Editing a minibinder against an Actinomycetes protein

The starting design is a 75-residue minibinder that lays its third helix against the strands of an unannotated protein from an Actinomycetes bacterium. All structures and binding effects here are computational predictions, with no experimental measurements behind them.

Target, possibly a single domain: MQIPSVVPQATLVSRFPTSDMDLAFVVPEEVSAESVRATILQATPTDQQSGWVAAQVELFDVFRSEQLGLGLKSLAFSLRFQAFDRTLTDEEVTEVRLKIIDAVEQQHRGHLRS

Starting binder: QYYYPIYYLRRFRNGRLRRFRRPYPGRSFEDVEEFYRELRRDGITDIHATDLQEEFGLSFEEALRYYRDLRRKYQ

Co-folded model of the target and the binder:
């Protein structure tokens, strides 16, 4: 008798430390937070064959202010990355960060807040 | 301009004015948390990372990180 084996996703996050960052983007009001979140996920190397583990991307704030400008909003995300086979280096994390920023800017006309 | 010797005034986005101690003793999370709790206790809930950045002279990245942690701790 064979019993199917199902391994729950994301239960293996304790093997190696996460690398964390927070990013906030100013985007047009019509841009959904989910579309930006999807862009962030697509820009990260989440393929297990490459040795990366899927990033966790959480929206934790939506901010509107006259100082941002009419028709704009700020979306703040908490990002957590880890690999299955190593601790990510600062250089690797920086490269992912830059790819994410570029993707959001290109796809949503977003600007990173600084 | 009328200030008490150890206080200054700050206007928040909801139009409220608040008197704050000056200077705050540092820039640690604990110092920022004390400021955040003081505001919330006084009913000022429109507090964002830029308020922390301005008050403590933080980089936006530092202020955003502290803001995230405070949001999670205090909702």
């Amino acid at each position: 008798m064979q019993i199917p084996s199902v391994v729950p996703q994301a239960t293996l996050v304790s093997r190696f430390p996460t690398s964390d960052m927070d990013l906030a983007f100013v985007v047009p009001e019509e841009v959904s937070a989910e579309s930006v979140r999807a862009t962030i996920l697509q820009a990260t190397p989440t393929d297990q064959q490459s040795g990366w583990v899927a990033a966790q991307v959480e929206l934790f704030d939506v901010f509107r202010s006259e100082q941002l400008g009419l028709g704009l909003k700020s979306l703040a995300f908490s990002l957590r990355f880890q690999a299955f086979d190593r601790t990510l280096t600062d250089e690797e994390v920086t490269e992912v960060r830059l790819k994410i920023i570029d993707a959001v800017e290109q796809q949503h006309r977003g600007h990173l807040r600084s | 301009q009328y200030y008490y010797p150890i206080y200054y005034l700050r206007r928040f986005r909801n139009g409220r004015l608040r008197r704050f101690r000056r200077p705050y003793p540092g820039r640690s999370f604990e110092d920022v948390e004390e400021f955040y709790r003081e505001l919330r206790r006084d009913g000022i809930t429109d507090i964002h990372a830029t308020d922390l950045q301005e008050e403590f002279g933080l980089s936006f990245e530092e202020a955003l990180r502290y803001y995230r942690d405070l949001r999670r701790k205090y909702q």

Along that helix, binder F60 and L64 supply hydrophobic packing, Y67 hydrogen-bonds to target D61, and R68, R71 and R72 pair with target D22, D61 and E58. Off the helix, binder R13 and H48 rest on target F63. Each candidate edits the parent, the best design so far.

Problem: Binder P25, in a loop, has no steady target contact, and T50, in the second helix, grazes target F63 and R113. Would P25T/T50V hurt binding?

Solution: No, it should help a lot, and this becomes the parent. T25 still makes no lasting contact, while V50 packs on target F63. Swapping a hydroxyl for a methyl probably suits that ring, though neither edit is tested alone.

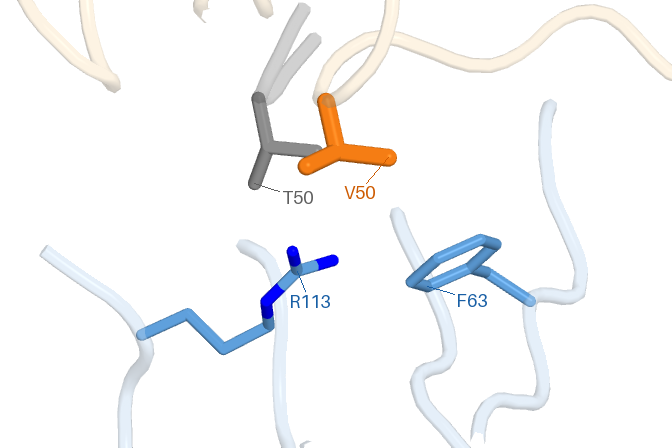
T50V beside target F63 and R113, with the old side chain gray, the new one orange and target residues blue. Here and below, any dashes link polar atoms that lie close in one sampled model; the discussion ignores those that don't recur across predictions.

Problem: Binder Y67 packs on target F60 and D61 and hydrogen-bonds to D61. Would Y67F bind weaker than the parent, or stronger?

Solution: Stronger, the prediction says, so the edit stays. F67 keeps both packing contacts without the hydrogen bond, suggesting this position mainly needs nonpolar surface.

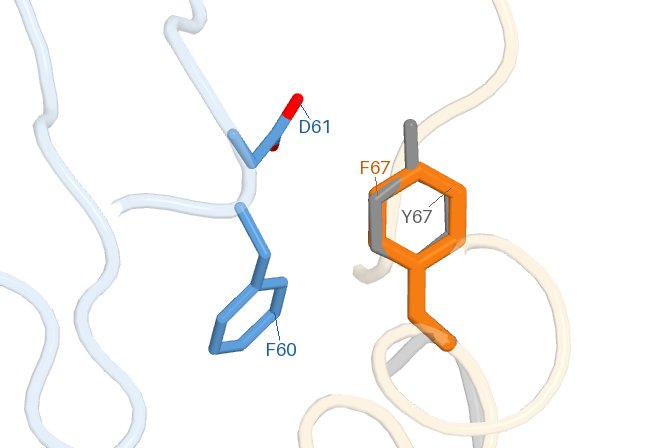
Y67F with target F60 and D61.

Problem: Binder L64 sits on target D22 and F60, F67 on target F60 and D61, and R72 bonds to target E58 and S78. Does L64H/F67V/R72L gain or lose affinity?

Solution: It is predicted to lose heavily, and no reliable binding pose emerges. Burying a polar histidine or giving up a salt bridge could each be costly.

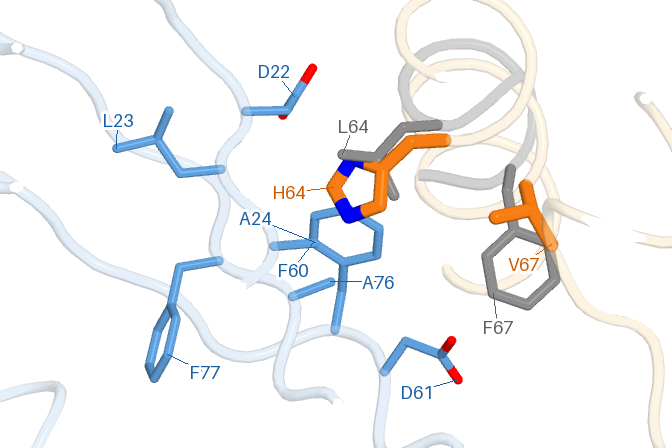
L64H and F67V laid onto the parent's pose, near target D22, F60 and D61.

Problem: Binder P23, in a loop, and F35, in the first helix, make no steady contact, while F67 lies against target F60 and D61. Would P23R/F35M/F67L hurt binding?

Solution: No, it should help, and all three edits carry forward. L67 keeps the same partners, R23 and M35 remain out of steady contact, and binder H48 stops packing on target D61. These contacts don't explain the gain.

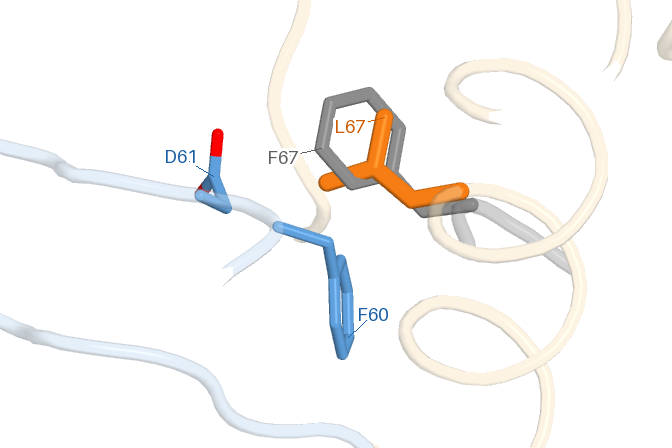
F67L with target F60 and D61.

Problem: Binder V50 touches target F63, and binder F60 rests on target A24, R113 and S114. Would V50W/F60W bind weaker or stronger?

Solution: Much weaker, according to the prediction. W60 keeps its partners, W50 additionally reaches target Q67, L68 and R113, and binder H48 and A49 add hydrogen bonds. The tryptophans may be too bulky to settle well, but the contacts themselves show no cause.

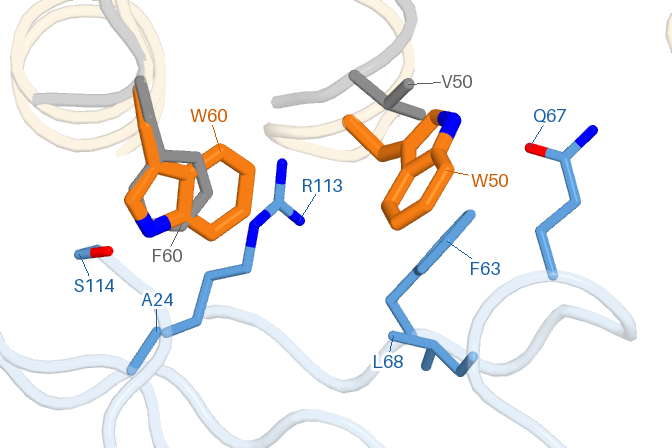
V50W and F60W among target A24, F63, Q67, L68, R113 and S114.

Problem: Binder L64 nestles against target D22 and F60. Does L64F gain or lose affinity?

Solution: The computed loss is large, leaving no dependable pose. Phenylalanine is hydrophobic too, so this spot probably selects for leucine's size and shape.

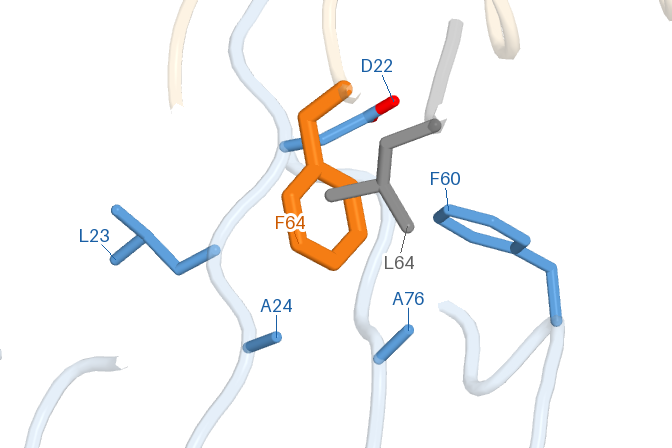
L64F with target D22, L23, A24, F60 and A76.

Problem: Binder H48 hydrogen-bonds to target D61 and touches F63. Binder F60 covers target A24, R113 and S114, and R68 pairs with target D22 while packing on target F60 and S78. Would H48F/F60M/R68K hurt binding?

Solution: Yes, it's predicted to hurt badly. The binder shifts, F48 lacks the hydrogen bond, and M60 leaves target A24, though K68 keeps the salt bridge. New polar contacts, including binder E61 with target R97, apparently cannot make up for the original fit.

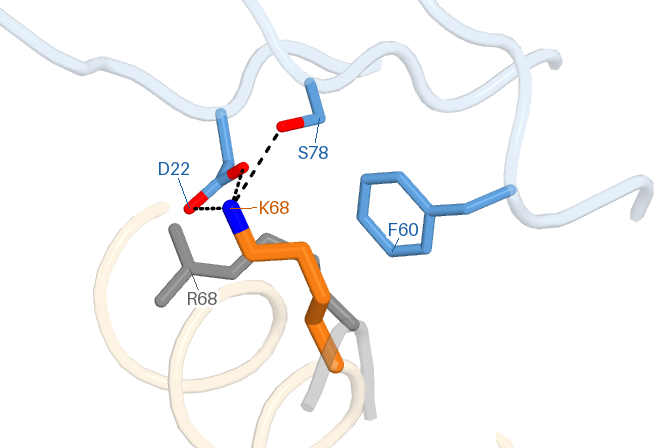
R68K with target D22, F60 and S78.

Problem: Binder R65 only brushes target D22, whereas R68 forms a salt bridge with it. Would R65Q/R68H bind weaker or stronger?

Solution: Far weaker, most likely, as the prediction finds no convincing pose. Histidine is shorter than arginine and mostly uncharged, so it is probably a poor partner for the aspartate.

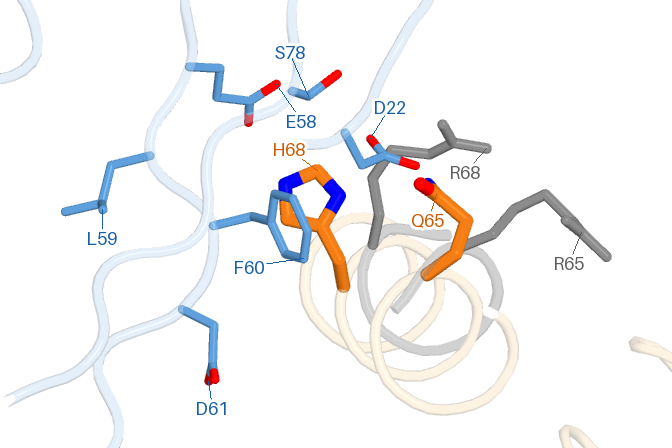
R65Q and R68H laid onto the parent's pose, near target D22, F60 and S78.

Problem: Binder H48 contacts target D61 and F63, and binder F60 contacts target A24, R113 and S114. R71 bonds to target D61 and the backbone of target F60. Does H48F/F60Q/R71I gain or lose affinity?

Solution: It is expected to lose a great deal, and its placement becomes uncertain. Removing two polar partners of target D61 and an aromatic contact together leaves several plausible causes.

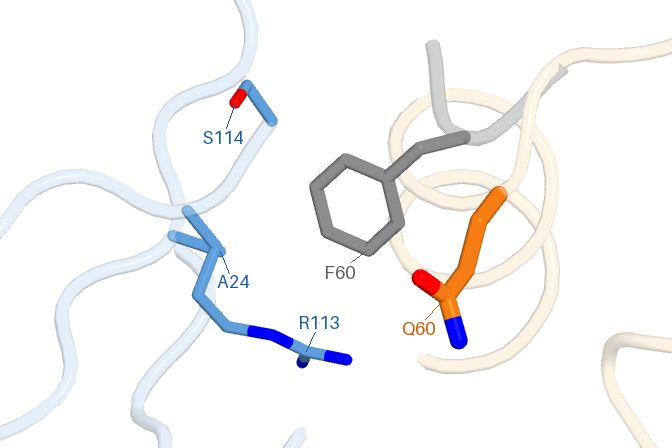
F60Q laid onto the parent's pose, beside target A24, R113 and S114.

Problem: Binder R65 skims target D22, while R68 and R71 pair with target D22 and D61. Would R65K/R68A/R71M hurt binding?

Solution: Yes, the predicted damage is severe, with no trustworthy pose. Alanine and methionine cannot form salt bridges, so both aspartates presumably lose their partners.

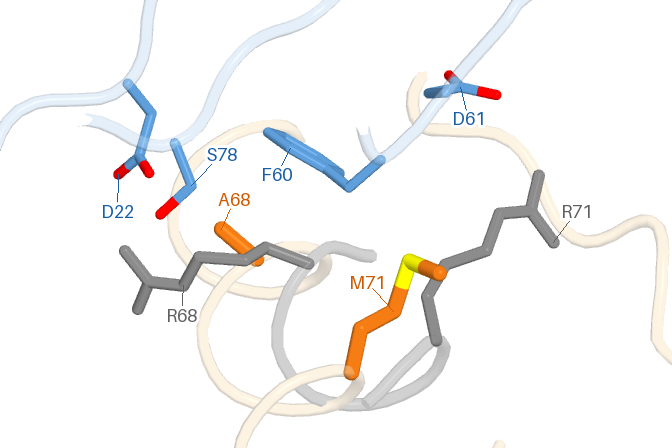
R68A and R71M with target D22, F60, D61 and S78.

Problem: Binder R23 has no regular target contact, and L67 packs on target F60 and D61. Would R23A/L67V bind weaker or stronger?

Solution: Probably neither; the two are predicted to be roughly equal, and the parent stays. V67 keeps both contacts, while binder L64 picks up target A24 and R71 loses its backbone hydrogen bond. Position 67 seems to accept hydrophobic side chains of several sizes.

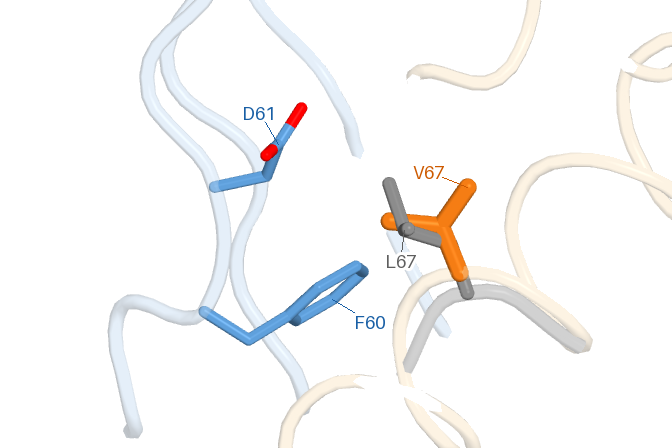
L67V with target F60 and D61.

Problem: Binder R68 lies across target D22, F60 and S78, with its charge paired to D22. Does R68W gain or lose affinity?

Solution: It loses substantially in the prediction. The binder moves, W68 finds no stable contact, and binder R72 lets go of target S78. A broad, neutral ring apparently cannot replace a slender, charged chain here.

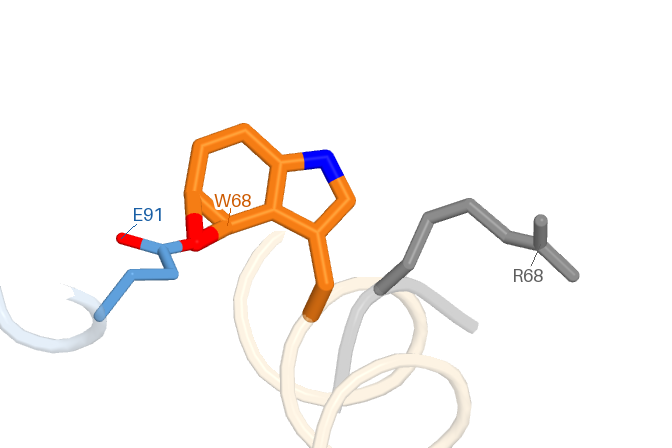
R68W near target E91, with the parent laid onto the new pose.

Problem: Binder L64 packs on target D22 and F60. R72 bonds to target E58 and S78 but also sits near the like charge of target R80. Would L64A/R72L hurt binding?

Solution: Yes, it's expected to hurt greatly, and no clear pose remains. Alanine probably leaves a gap, and leucine at 72 removes the favorable bonds along with any repulsion.

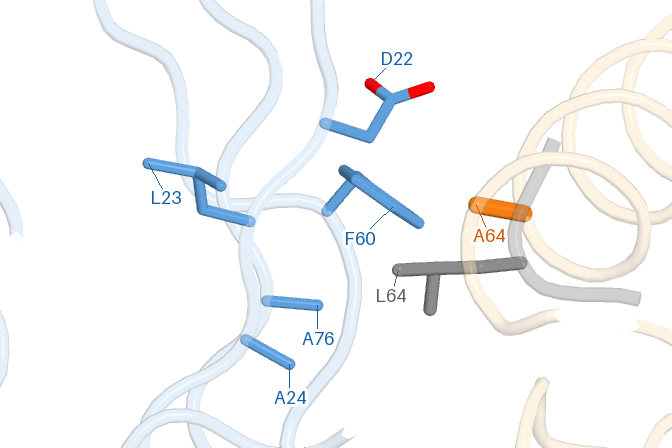
L64A with target D22, L23, A24, F60 and A76.

Problem: Binder R65 grazes target D22, R68 pairs with it, and R72 bonds to target E58 and S78. Would R65L/R68K/R72Q bind weaker or stronger?

Solution: Much weaker, by the computation. L65 still grazes D22 and K68 preserves arginine's contacts, but Q72 hardly reaches E58 or S78. The lost bonds at 72 are the likeliest cause, though the other edits may contribute.

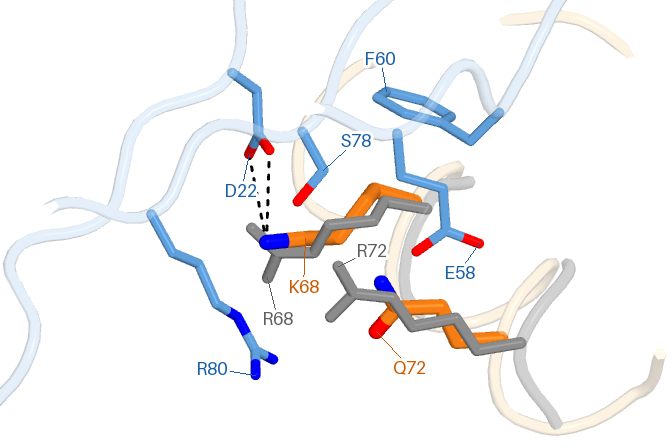
R68K and R72Q with target D22, E58, F60, S78 and R80.

Problem: Binder V50 rests on target F63, binder F60 on target A24, R113 and S114, and L64 on target D22 and F60. Does V50E/F60D/L64R gain or lose affinity?

Solution: A steep loss is predicted, without a credible pose. Despite opposite charges nearby, burying charged groups at these packing positions probably costs too much.

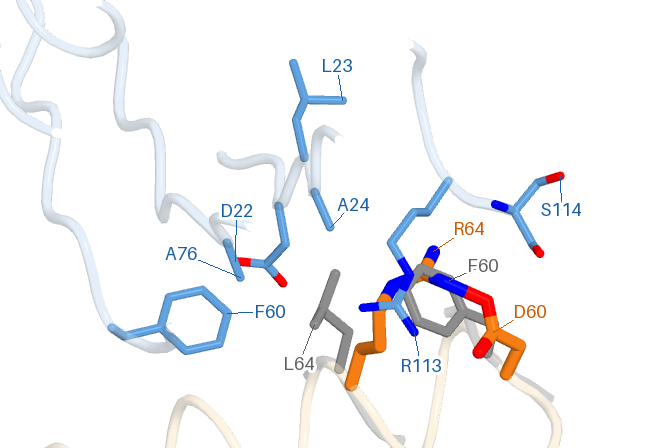
F60D and L64R laid onto the parent's pose, near target D22, A24, F60 and R113.

Problem: Binder R71 forms a salt bridge with target D61 and a hydrogen bond to the backbone of target F60. Would R71K hurt binding?

Solution: No, the prediction shows no real effect, and the parent is retained. K71 keeps the salt bridge and drops the hydrogen bond, suggesting that bond is dispensable.

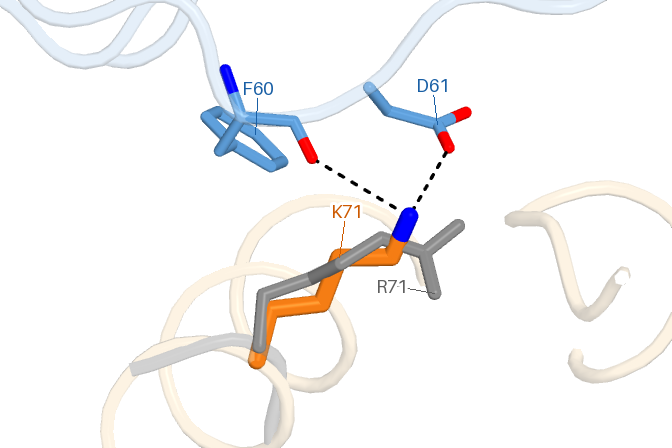
R71K with target F60 and D61.

The best design is therefore P23R/P25T/F35M/T50V/Y67L. Its interface is confidently modelled, and it is predicted to bind far better than the start.

Final binder: QYYYPIYYLRRFRNGRLRRFRRRYTGRSFEDVEEMYRELRRDGITDIHAVDLQEEFGLSFEEALRYLRDLRRKYQ

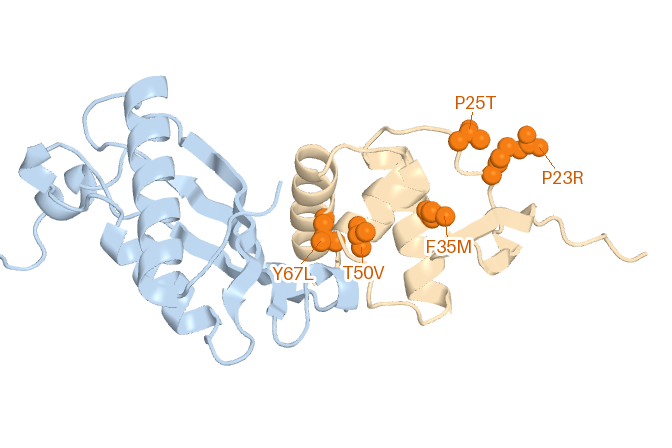
The final complex, with the target pale blue, the binder pale orange and side chains that differ from the start as orange spheres.

For this target, the predictions favor well-fitted hydrophobic packing bordered by positive charges. Binder position 64 looks strict, wanting leucine against target D22 and F60, whereas 67 accommodates phenylalanine, leucine or valine. The best design also puts V50 and H48 on target F63 and binder F60 on target A24, R113 and S114, though none of these was changed alone.

Around that core, the predictions favor arginine at binder 68 for target D22, arginine at 72 for target E58 and S78, and arginine or lysine at 71 for target D61. They argue against aromatic bulk at 64 or 68 and, from combined edits, against paired tryptophans at 50 and 60, charges in the packing positions, and giving up salt bridges.